Researcher: The target is a putative dioxygenase from Pseudomonadota: MAILKFDHFNIRAPRELLDEVKTFYEEVVGLKVGPRPNFPFFGYWLYVENQPILHLMDWGEAPQNDEPSARFLDHVAFACDDLEGFIQKFKGLKVDFSSRSFDLPAGGKLTQLNITDPCGTGVELNFTQP

The starting design is a nanobody, numbered sequentially along its chain: QVQLQESGGGLVQAGGSLRLSCAASGNTSNIASMGWYRQAPGKERELVASILNVGLPVYADSVKGRFTISRDNAKNTVYLQMNSLKPEDTAVYYCAARVLLPRPEGSNSRPVRDYWGQGTQVTVSS

Here is the predicted structure of the unmutated complex.
Amino acid sequence: MAILKFDHFNIRAPRELLDEVKTFYEEVVGLKVGPRPNFPFFGYWLYVENQPILHLMDWGEAPQNDEPSARFLDHVAFACDDLEGFIQKFKGLKVDFSSRSFDLPAGGKLTQLNITDPCGTGVELNFTQP
Amino acid sequence: QVQLQESGGGLVQAGGSLRLSCAASGNTSNIASMGWYRQAPGKERELVASILNVGLPVYADSVKGRFTISRDNAKNTVYLQMNSLKPEDTAVYYCAARVLLPRPEGSNSRPVRDYWGQGTQVTVSS
Repeated sequence: MAILKFDHFNIRAPRELLDEVKTFYEEVVGLKVGPRPNFPFFGYWLYVENQPILHLMDWGEAPQNDEPSARFLDHVAFACDDLEGFIQKFKGLKVDFSSRSFDLPAGGKLTQLNITDPCGTGVELNFTQP
Repeated sequence: QVQLQESGGGLVQAGGSLRLSCAASGNTSNIASMGWYRQAPGKERELVASILNVGLPVYADSVKGRFTISRDNAKNTVYLQMNSLKPEDTAVYYCAARVLLPRPEGSNSRPVRDYWGQGTQVTVSS
């Protein structure tokens, strides 16, 4: 028996925040809204290619996300291509982002772009270059 | 702290138009989004429209095609142009701002806080 792959992560938020989160991940990050089962609660499934890797669901009540002990998940990361294209997109949209690069032990370079989603969660975009 | 000041509400006949304004003041450098919510008597508050800091709008289905949200970044002011108003649009309209607070040391995440205006009444008569 084994873990086969990462499947998805989930964001629960009140309807108002959920629509902002959906717009951010679709328009800023580049995920795509796609087919979702007919659940008895409101939500979205956001896709990379054919995989619904982010599930958004309406919570109903606002969480208290300003509690320090309730926030141990610091960020999520996506493997991406076209570093320069993302930089130009973020500059054009005036997204507040930071950049950091390192040389990899086996050769090549890893560059990270870091942004923040509407819930305050860090979002890291990773780019590997030869 | 962020303070929000709404203006532009009032009484209008069905089919008419109104333009709401919301000016943000105080610590406005980290506003992640601003928008408009409304609450009619006996109903829960609902999103009308919001605009992310990057200029991307979000609309409730009930107002798409009739309302337009826009932002003047230099003035930290958000506008809601409401056209083709219906009696069902009658409500108190609240401006809200979502603010990302300073990043805690060693963190990629940021705390979030919401700020609200006092509300402005919009009444649409038949």

How does it sit?

Modeller: Its CDR2 and nearby framework cover the target helix running from Glu16 to Glu27. Binder Ser33, Ser50 and Arg98 converge on target Glu20, while CDR3 lies across target Asp74, His75 and the strands around Thr116. These structures and outcomes are all predictions, so experiments might show something different.

Researcher: What happens in the first trial, with glycine in place of binder Ser33 and lysine in place of Leu52?

Modeller: It ranks worse, with no reliable pose. Ser33 hydrogen-bonds to target Glu20, and Leu52 rests against Glu20, Thr23 and Phe24. Losing the hydroxyl or putting charge beside Phe24 could each be responsible.

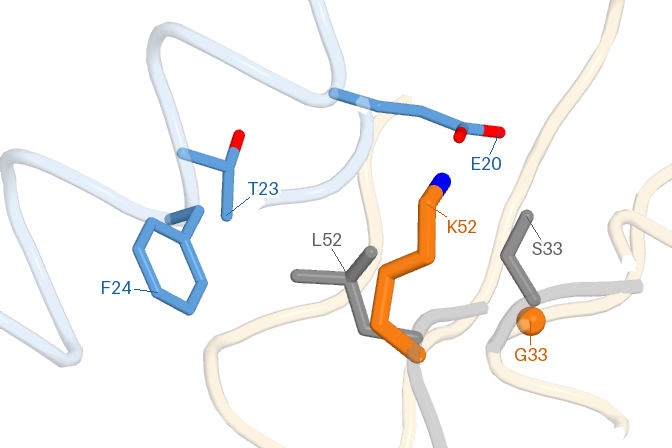
Gly33 and Lys52, overlaid on the earlier pose near target Glu20, Thr23 and Phe24, with old side chains gray, new ones orange and target residues blue. The close-ups each come from a single predicted structure, whose polar contacts are dashed; the description keeps to bonds found in a majority of the models.

Researcher: And glutamine in place of Arg98?

Modeller: Computed binding goes down, and the pose becomes uncertain. Arg98 touches target Leu17 and forms a salt bridge with Glu20, a charge pairing that neutral glutamine cannot supply.

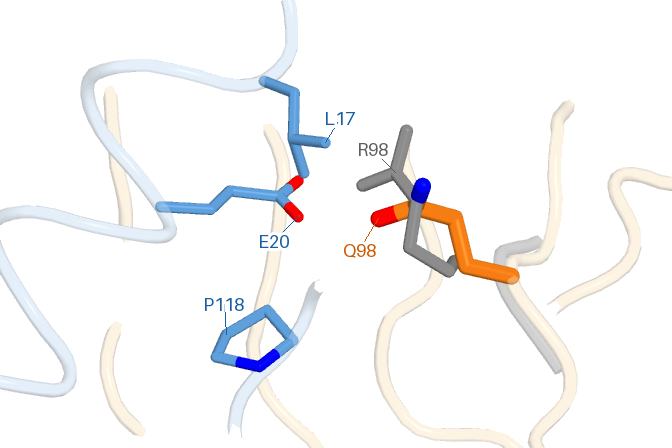
Glutamine replacing Arg98, with target Leu17, Glu20 and Pro118.

Researcher: Isoleucine in place of Val54, with glycine in place of Arg110?

Modeller: The pair is predicted to be deleterious, and no dependable placement emerges. Val54 meets target Leu93 and Val95. Arg110 pairs with Asp96, leans on Thr116 and bonds backbone to backbone with Gly120. Glycine drops that side chain and may loosen the loop, though isoleucine could also contribute.

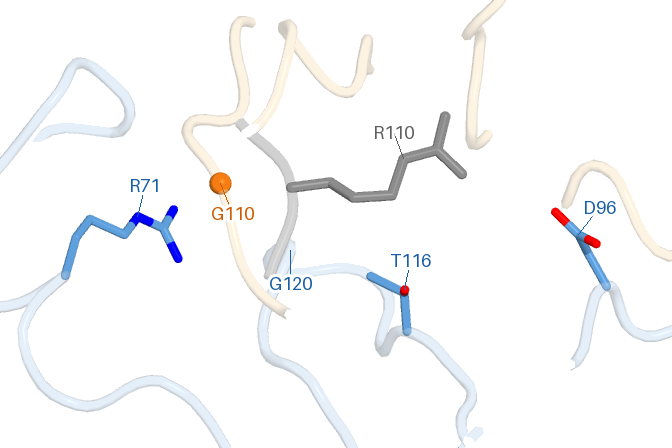
Glycine replacing Arg110, with target Arg71, Asp96, Thr116 and Gly120.

Researcher: Phenylalanine in place of Leu56, and isoleucine in place of Asn108?

Modeller: This ranks better and becomes the working design. Leu56 contacts target Glu27, whereas the ring also reaches Thr23 and Leu93. Ile108 keeps the backbone bond to Asp74 and the contact with His75, adding target Asn114 and Gly122. Both plausibly help by covering more surface with nonpolar atoms.

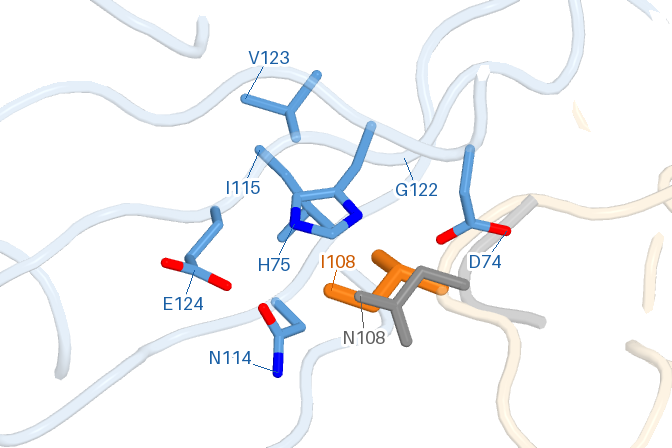
Isoleucine replacing Asn108, with target Asp74, His75, Asn114 and Gly122 among its neighbours.

Researcher: Threonine in place of Ser33, plus tyrosine in place of Arg113?

Modeller: That is predicted to bind far worse, without a trustworthy pose. Tyrosine gives up Arg113's salt bridge to target Asp66, and threonine's methyl might disturb the bond to Glu20. The trial cannot separate the two.

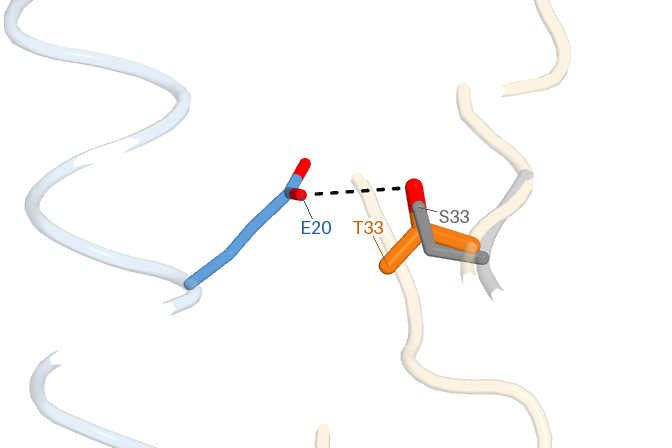
Threonine replacing Ser33, with target Glu20.

Researcher: Alanine in place of Val54, and tyrosine in place of Leu100?

Modeller: Computed binding goes up, so both are carried forward. Leu100 simply touches target Thr116, while tyrosine lies against Thr116 and Asp117 and hydrogen-bonds to their backbone. Ala54 only grazes the patch valine contacted, but binder Asn53 now bonds to the backbone of target Lys94, and Phe56 reaches Val28. The smaller residue may let CDR2 settle closer.

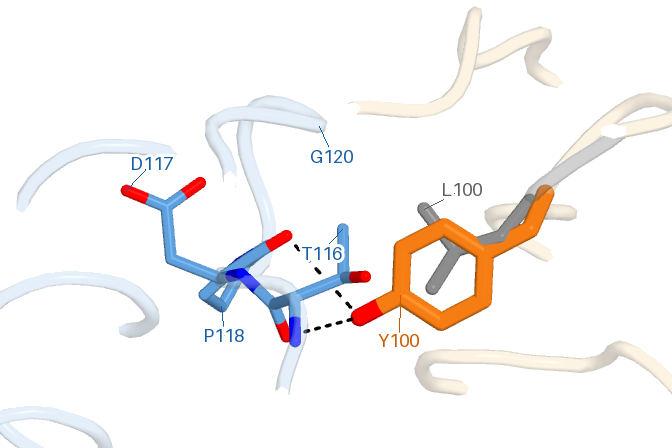
Tyrosine replacing Leu100, with target Thr116, Asp117, Pro118 and Gly120.

Researcher: Isoleucine in place of Ser109, and aspartate in place of Arg110?

Modeller: The variant ranks far worse, and its placement is unresolved. Ser109 bonds to target Asp74 through both backbone and hydroxyl, and isoleucine has no hydroxyl. Aspartate swaps the arginine lying on Thr116 for a negative charge near Asp96. Either could unseat the loop.

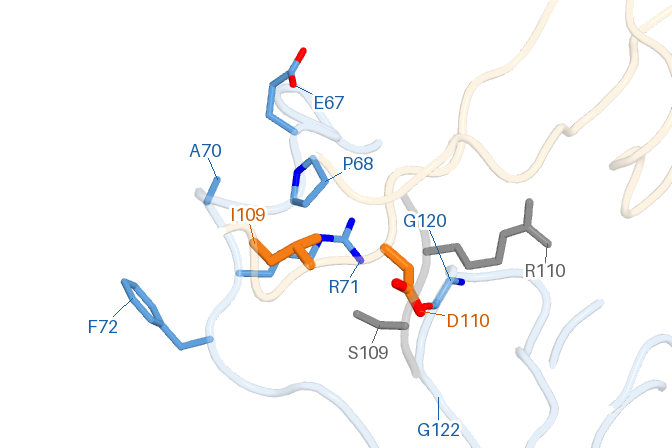
Ile109 and Asp110, overlaid on the earlier pose, with target residues including Arg71, Phe72 and Gly120.

Researcher: Glycine in place of Arg103?

Modeller: It is predicted to be neutral, and the working design stays. Arg103 only brushes target Thr116 and glycine makes no lasting contact, so there seems little to lose.

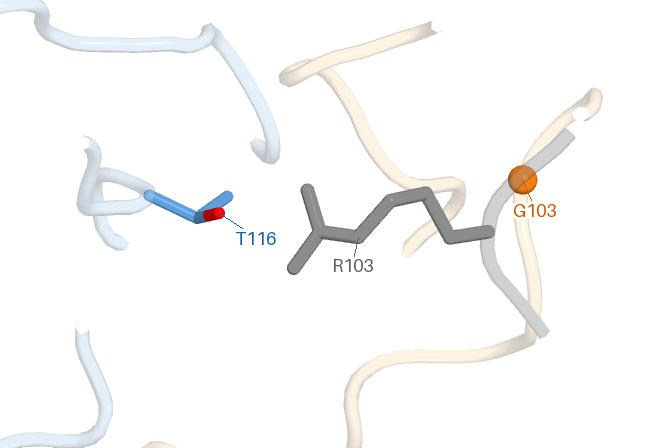
Glycine replacing Arg103, with target Thr116.

Researcher: What about leucine back in place of Phe56?

Modeller: It ranks worse. Leucine retains target Thr23 and Glu27 but misses Val28 and Leu93. This lone replacement supports the ring's value, probably because it reaches those nonpolar side chains.

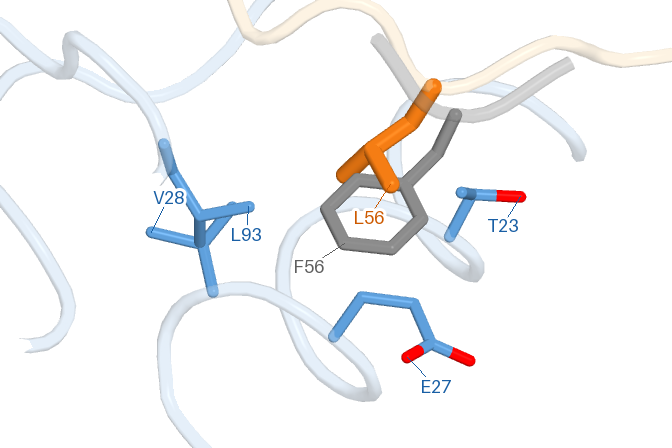
Leucine replacing Phe56, with target Thr23, Glu27, Val28 and Leu93.

Researcher: Tryptophan in place of Ala54, with lysine in place of Arg113?

Modeller: Together they are predicted to bind worse. Tryptophan presses against target Phe24, Val28 and Val95, but the binder loses the Asn53 bond to Lys94, Leu52's contact with Phe24 and Phe56's with Val28. The bulk seems to displace its neighbours. Neither residue at 113 holds the target steadily here.

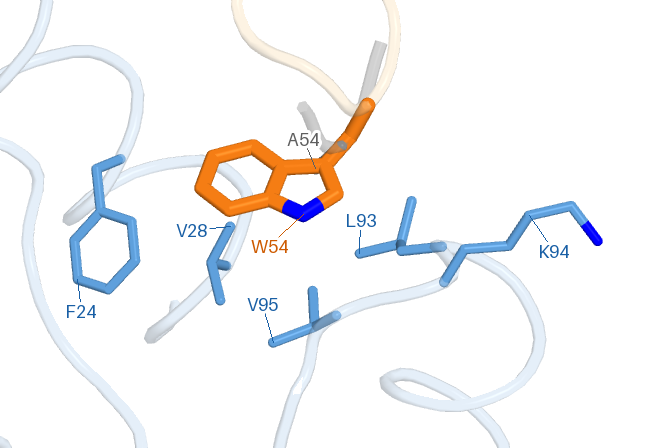
Tryptophan replacing Ala54, with target Phe24, Val28, Leu93, Lys94 and Val95.

Researcher: Leucine in place of both Phe56 and Tyr100?

Modeller: Computed binding goes down. Leu56 again misses target Val28 and Leu93, and Leu100 keeps Thr116 without the backbone bonds. Since Leu56 alone already ranks worse, tyrosine's share is unclear.

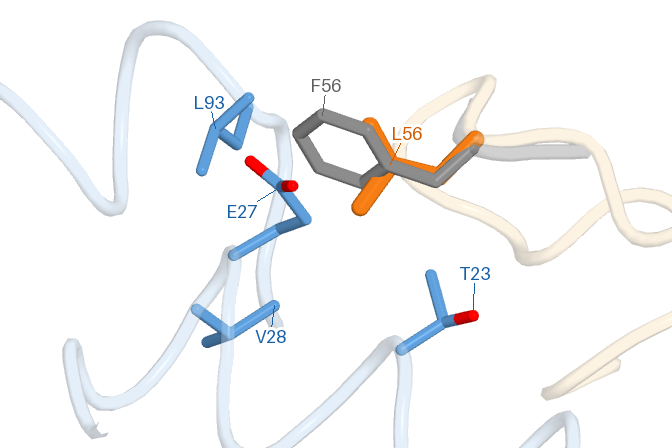
Leucine replacing Phe56, with target Thr23, Glu27, Val28 and Leu93.

Researcher: Histidine in place of Ala54, and phenylalanine in place of Tyr100?

Modeller: This combination ranks worse. Histidine meets the same residues as tryptophan, and the Asn53 bond to target Lys94 again disappears. Phenylalanine still touches Thr116 but lacks a hydroxyl for the backbone there. Both losses may matter.

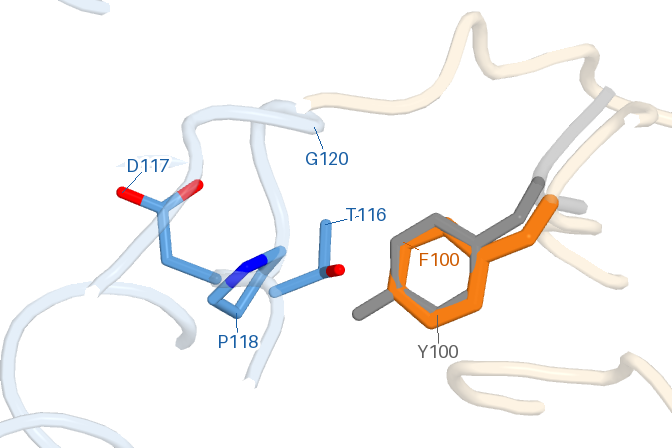
Phenylalanine replacing Tyr100, with target Thr116, Asp117, Pro118 and Gly120.

Researcher: Arginine in place of Ser33, and asparagine in place of Pro57?

Modeller: It ranks about the same and is not kept. Arg33 forms a salt bridge with target Glu20 where serine made a hydrogen bond, but binder Arg98 loses its own bridge and bonds to the Pro118 backbone. That looks like an even trade. Position 57 skims Thr23 either way.

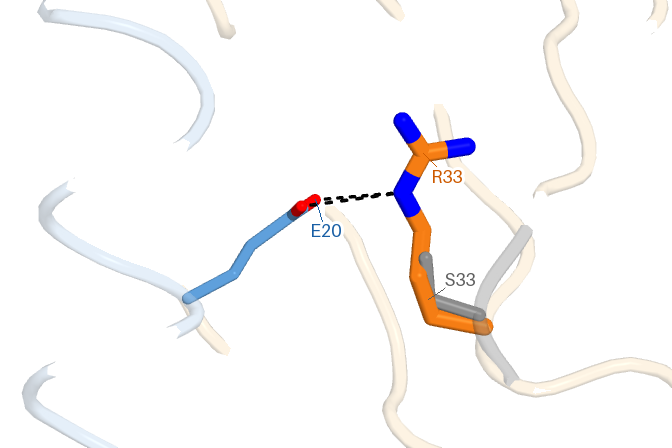
Arginine replacing Ser33, with target Glu20.

Researcher: Asparagine in place of Ser33, and methionine in place of Phe56?

Modeller: These are predicted to be deleterious. Asparagine preserves the hydrogen bond to target Glu20. Methionine keeps Thr23, Glu27 and Leu93 but loses Val28, so a flexible chain may fill this site less well than the ring, though neither replacement is isolated.

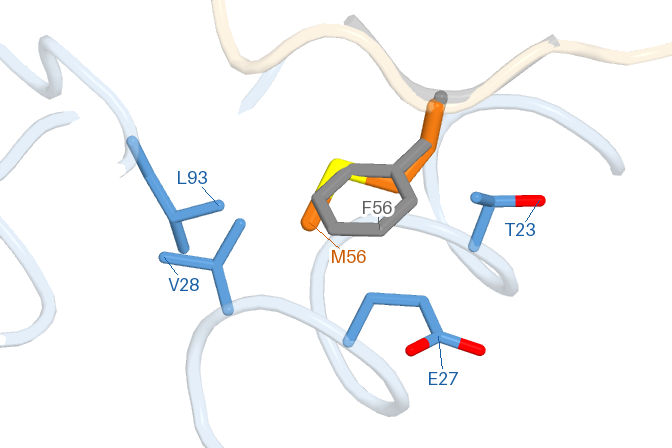
Methionine replacing Phe56, with target Thr23, Glu27, Val28 and Leu93.

Researcher: Lysine in place of Leu101, and leucine in place of Pro111?

Modeller: The pair is predicted to bind better and joins the working design. Neither old residue has a stable contact. Lys101 now forms a salt bridge with target Asp66, and Leu111 lies along Asp66, Glu67 and Pro68. Binder Val112, Arg113 and Asp114 also engage Asn65 or Asp66. Positive charge and the removal of a rigid proline may both help CDR3 meet this acidic loop.

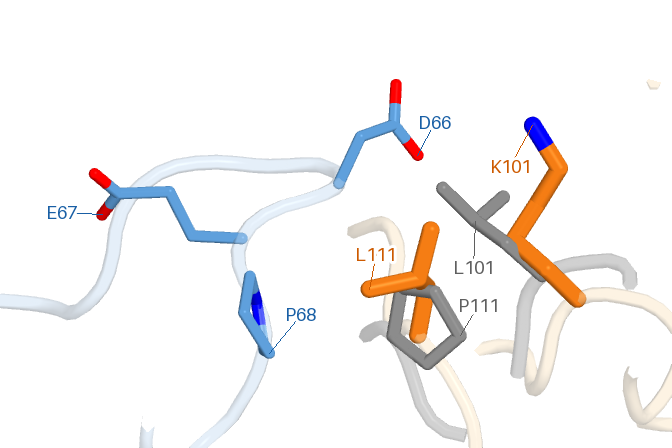
Lys101 and Leu111 replacing leucine and proline, with target Asp66, Glu67 and Pro68.

Researcher: Asparagine in place of binder Asp114?

Modeller: That is predicted to be beneficial, and it is kept. The backbone bond to target Asn65 persists, while binder Arg103 gains a bond to Thr116 and Leu111 loses Glu67. The local contacts don't explain the gain, but removing negative charge near an acidic loop might.

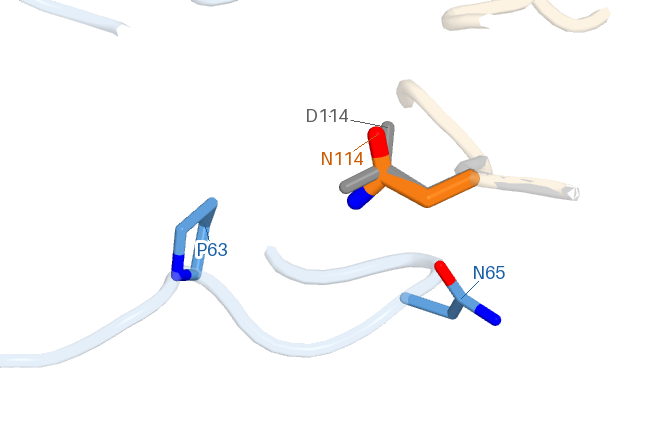
Asparagine replacing binder Asp114, with target Pro63 and Asn65.

Researcher: Leucine in place of Phe56, with arginine in place of Ile108?

Modeller: Computed binding goes down sharply. Leu56 gives up target Val28 and Leu93. Arg108 gains a salt bridge to target Glu124 and bonds to its Gln112 and Asn114, but approaches the like charge of target Arg100 and loses Gly122 and the backbone bond to Thr116. Binder Ser109 also loses its side-chain bond to Asp74, and Arg110 its bridge to Asp96. Leu56 alone costs less in an earlier design, so arginine probably adds to the drop.

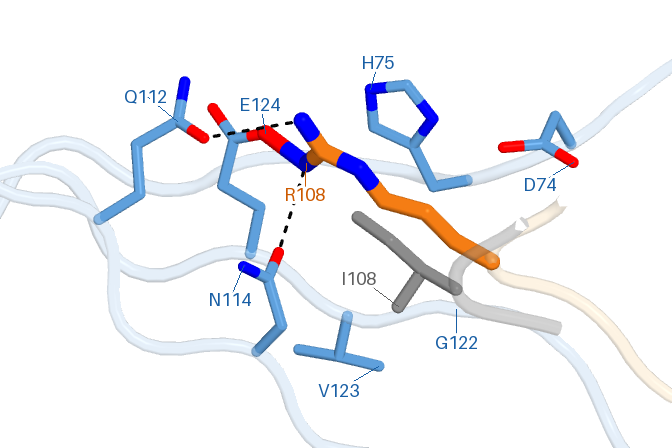
Arginine replacing Ile108, with target residues including Asp74, His75, Gln112, Asn114 and Glu124.

Researcher: Which design is best overall?

Modeller: The one carrying Ala54, Phe56, Tyr100, Lys101, Ile108, Leu111 and Asn114. It ranks far better than the start and has a confidently predicted interface: QVQLQESGGGLVQAGGSLRLSCAASGNTSNIASMGWYRQAPGKERELVASILNAGFPVYADSVKGRFTISRDNAKNTVYLQMNSLKPEDTAVYYCAARVYKPRPEGSISRLVRNYWGQGTQVTVSS

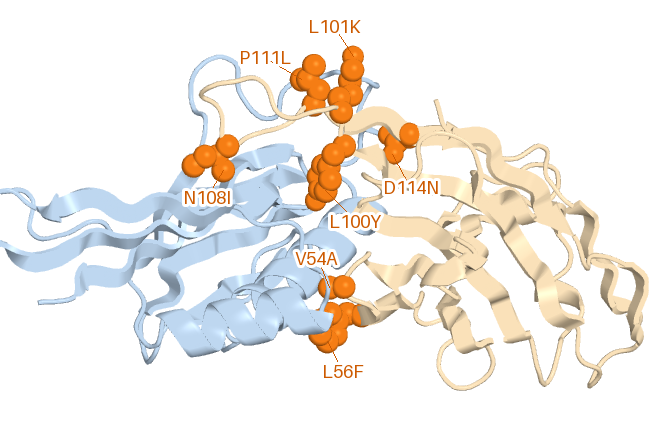
The whole final complex, with the target pale blue, the binder pale orange and side chains that differ from the start as orange spheres.

Researcher: What does this target want from a binder?

Modeller: Around target Glu20, the predictions favor hydrogen-bond donors at binder 33 and 50, arginine at 98 and leucine at 52. The nonpolar patch at target Val28 and Leu93 suits phenylalanine at 56 beside a small residue at 54.

In CDR3, they favor tyrosine at 100 for the backbone of target Thr116 and Asp117, followed by isoleucine, serine and arginine at 108 to 110 across the Asp74 and Thr116 region. The acidic loop around target Asp66 suits lysine at 101, leucine at 111 and neutral asparagine at 114.

The clearest things to avoid are glutamine at 98, leucine at 56 and aspartate at 114. Bulky rings at 54, arginine at 108 and loss of Arg110 also look unfavorable, though that evidence comes only from paired replacements.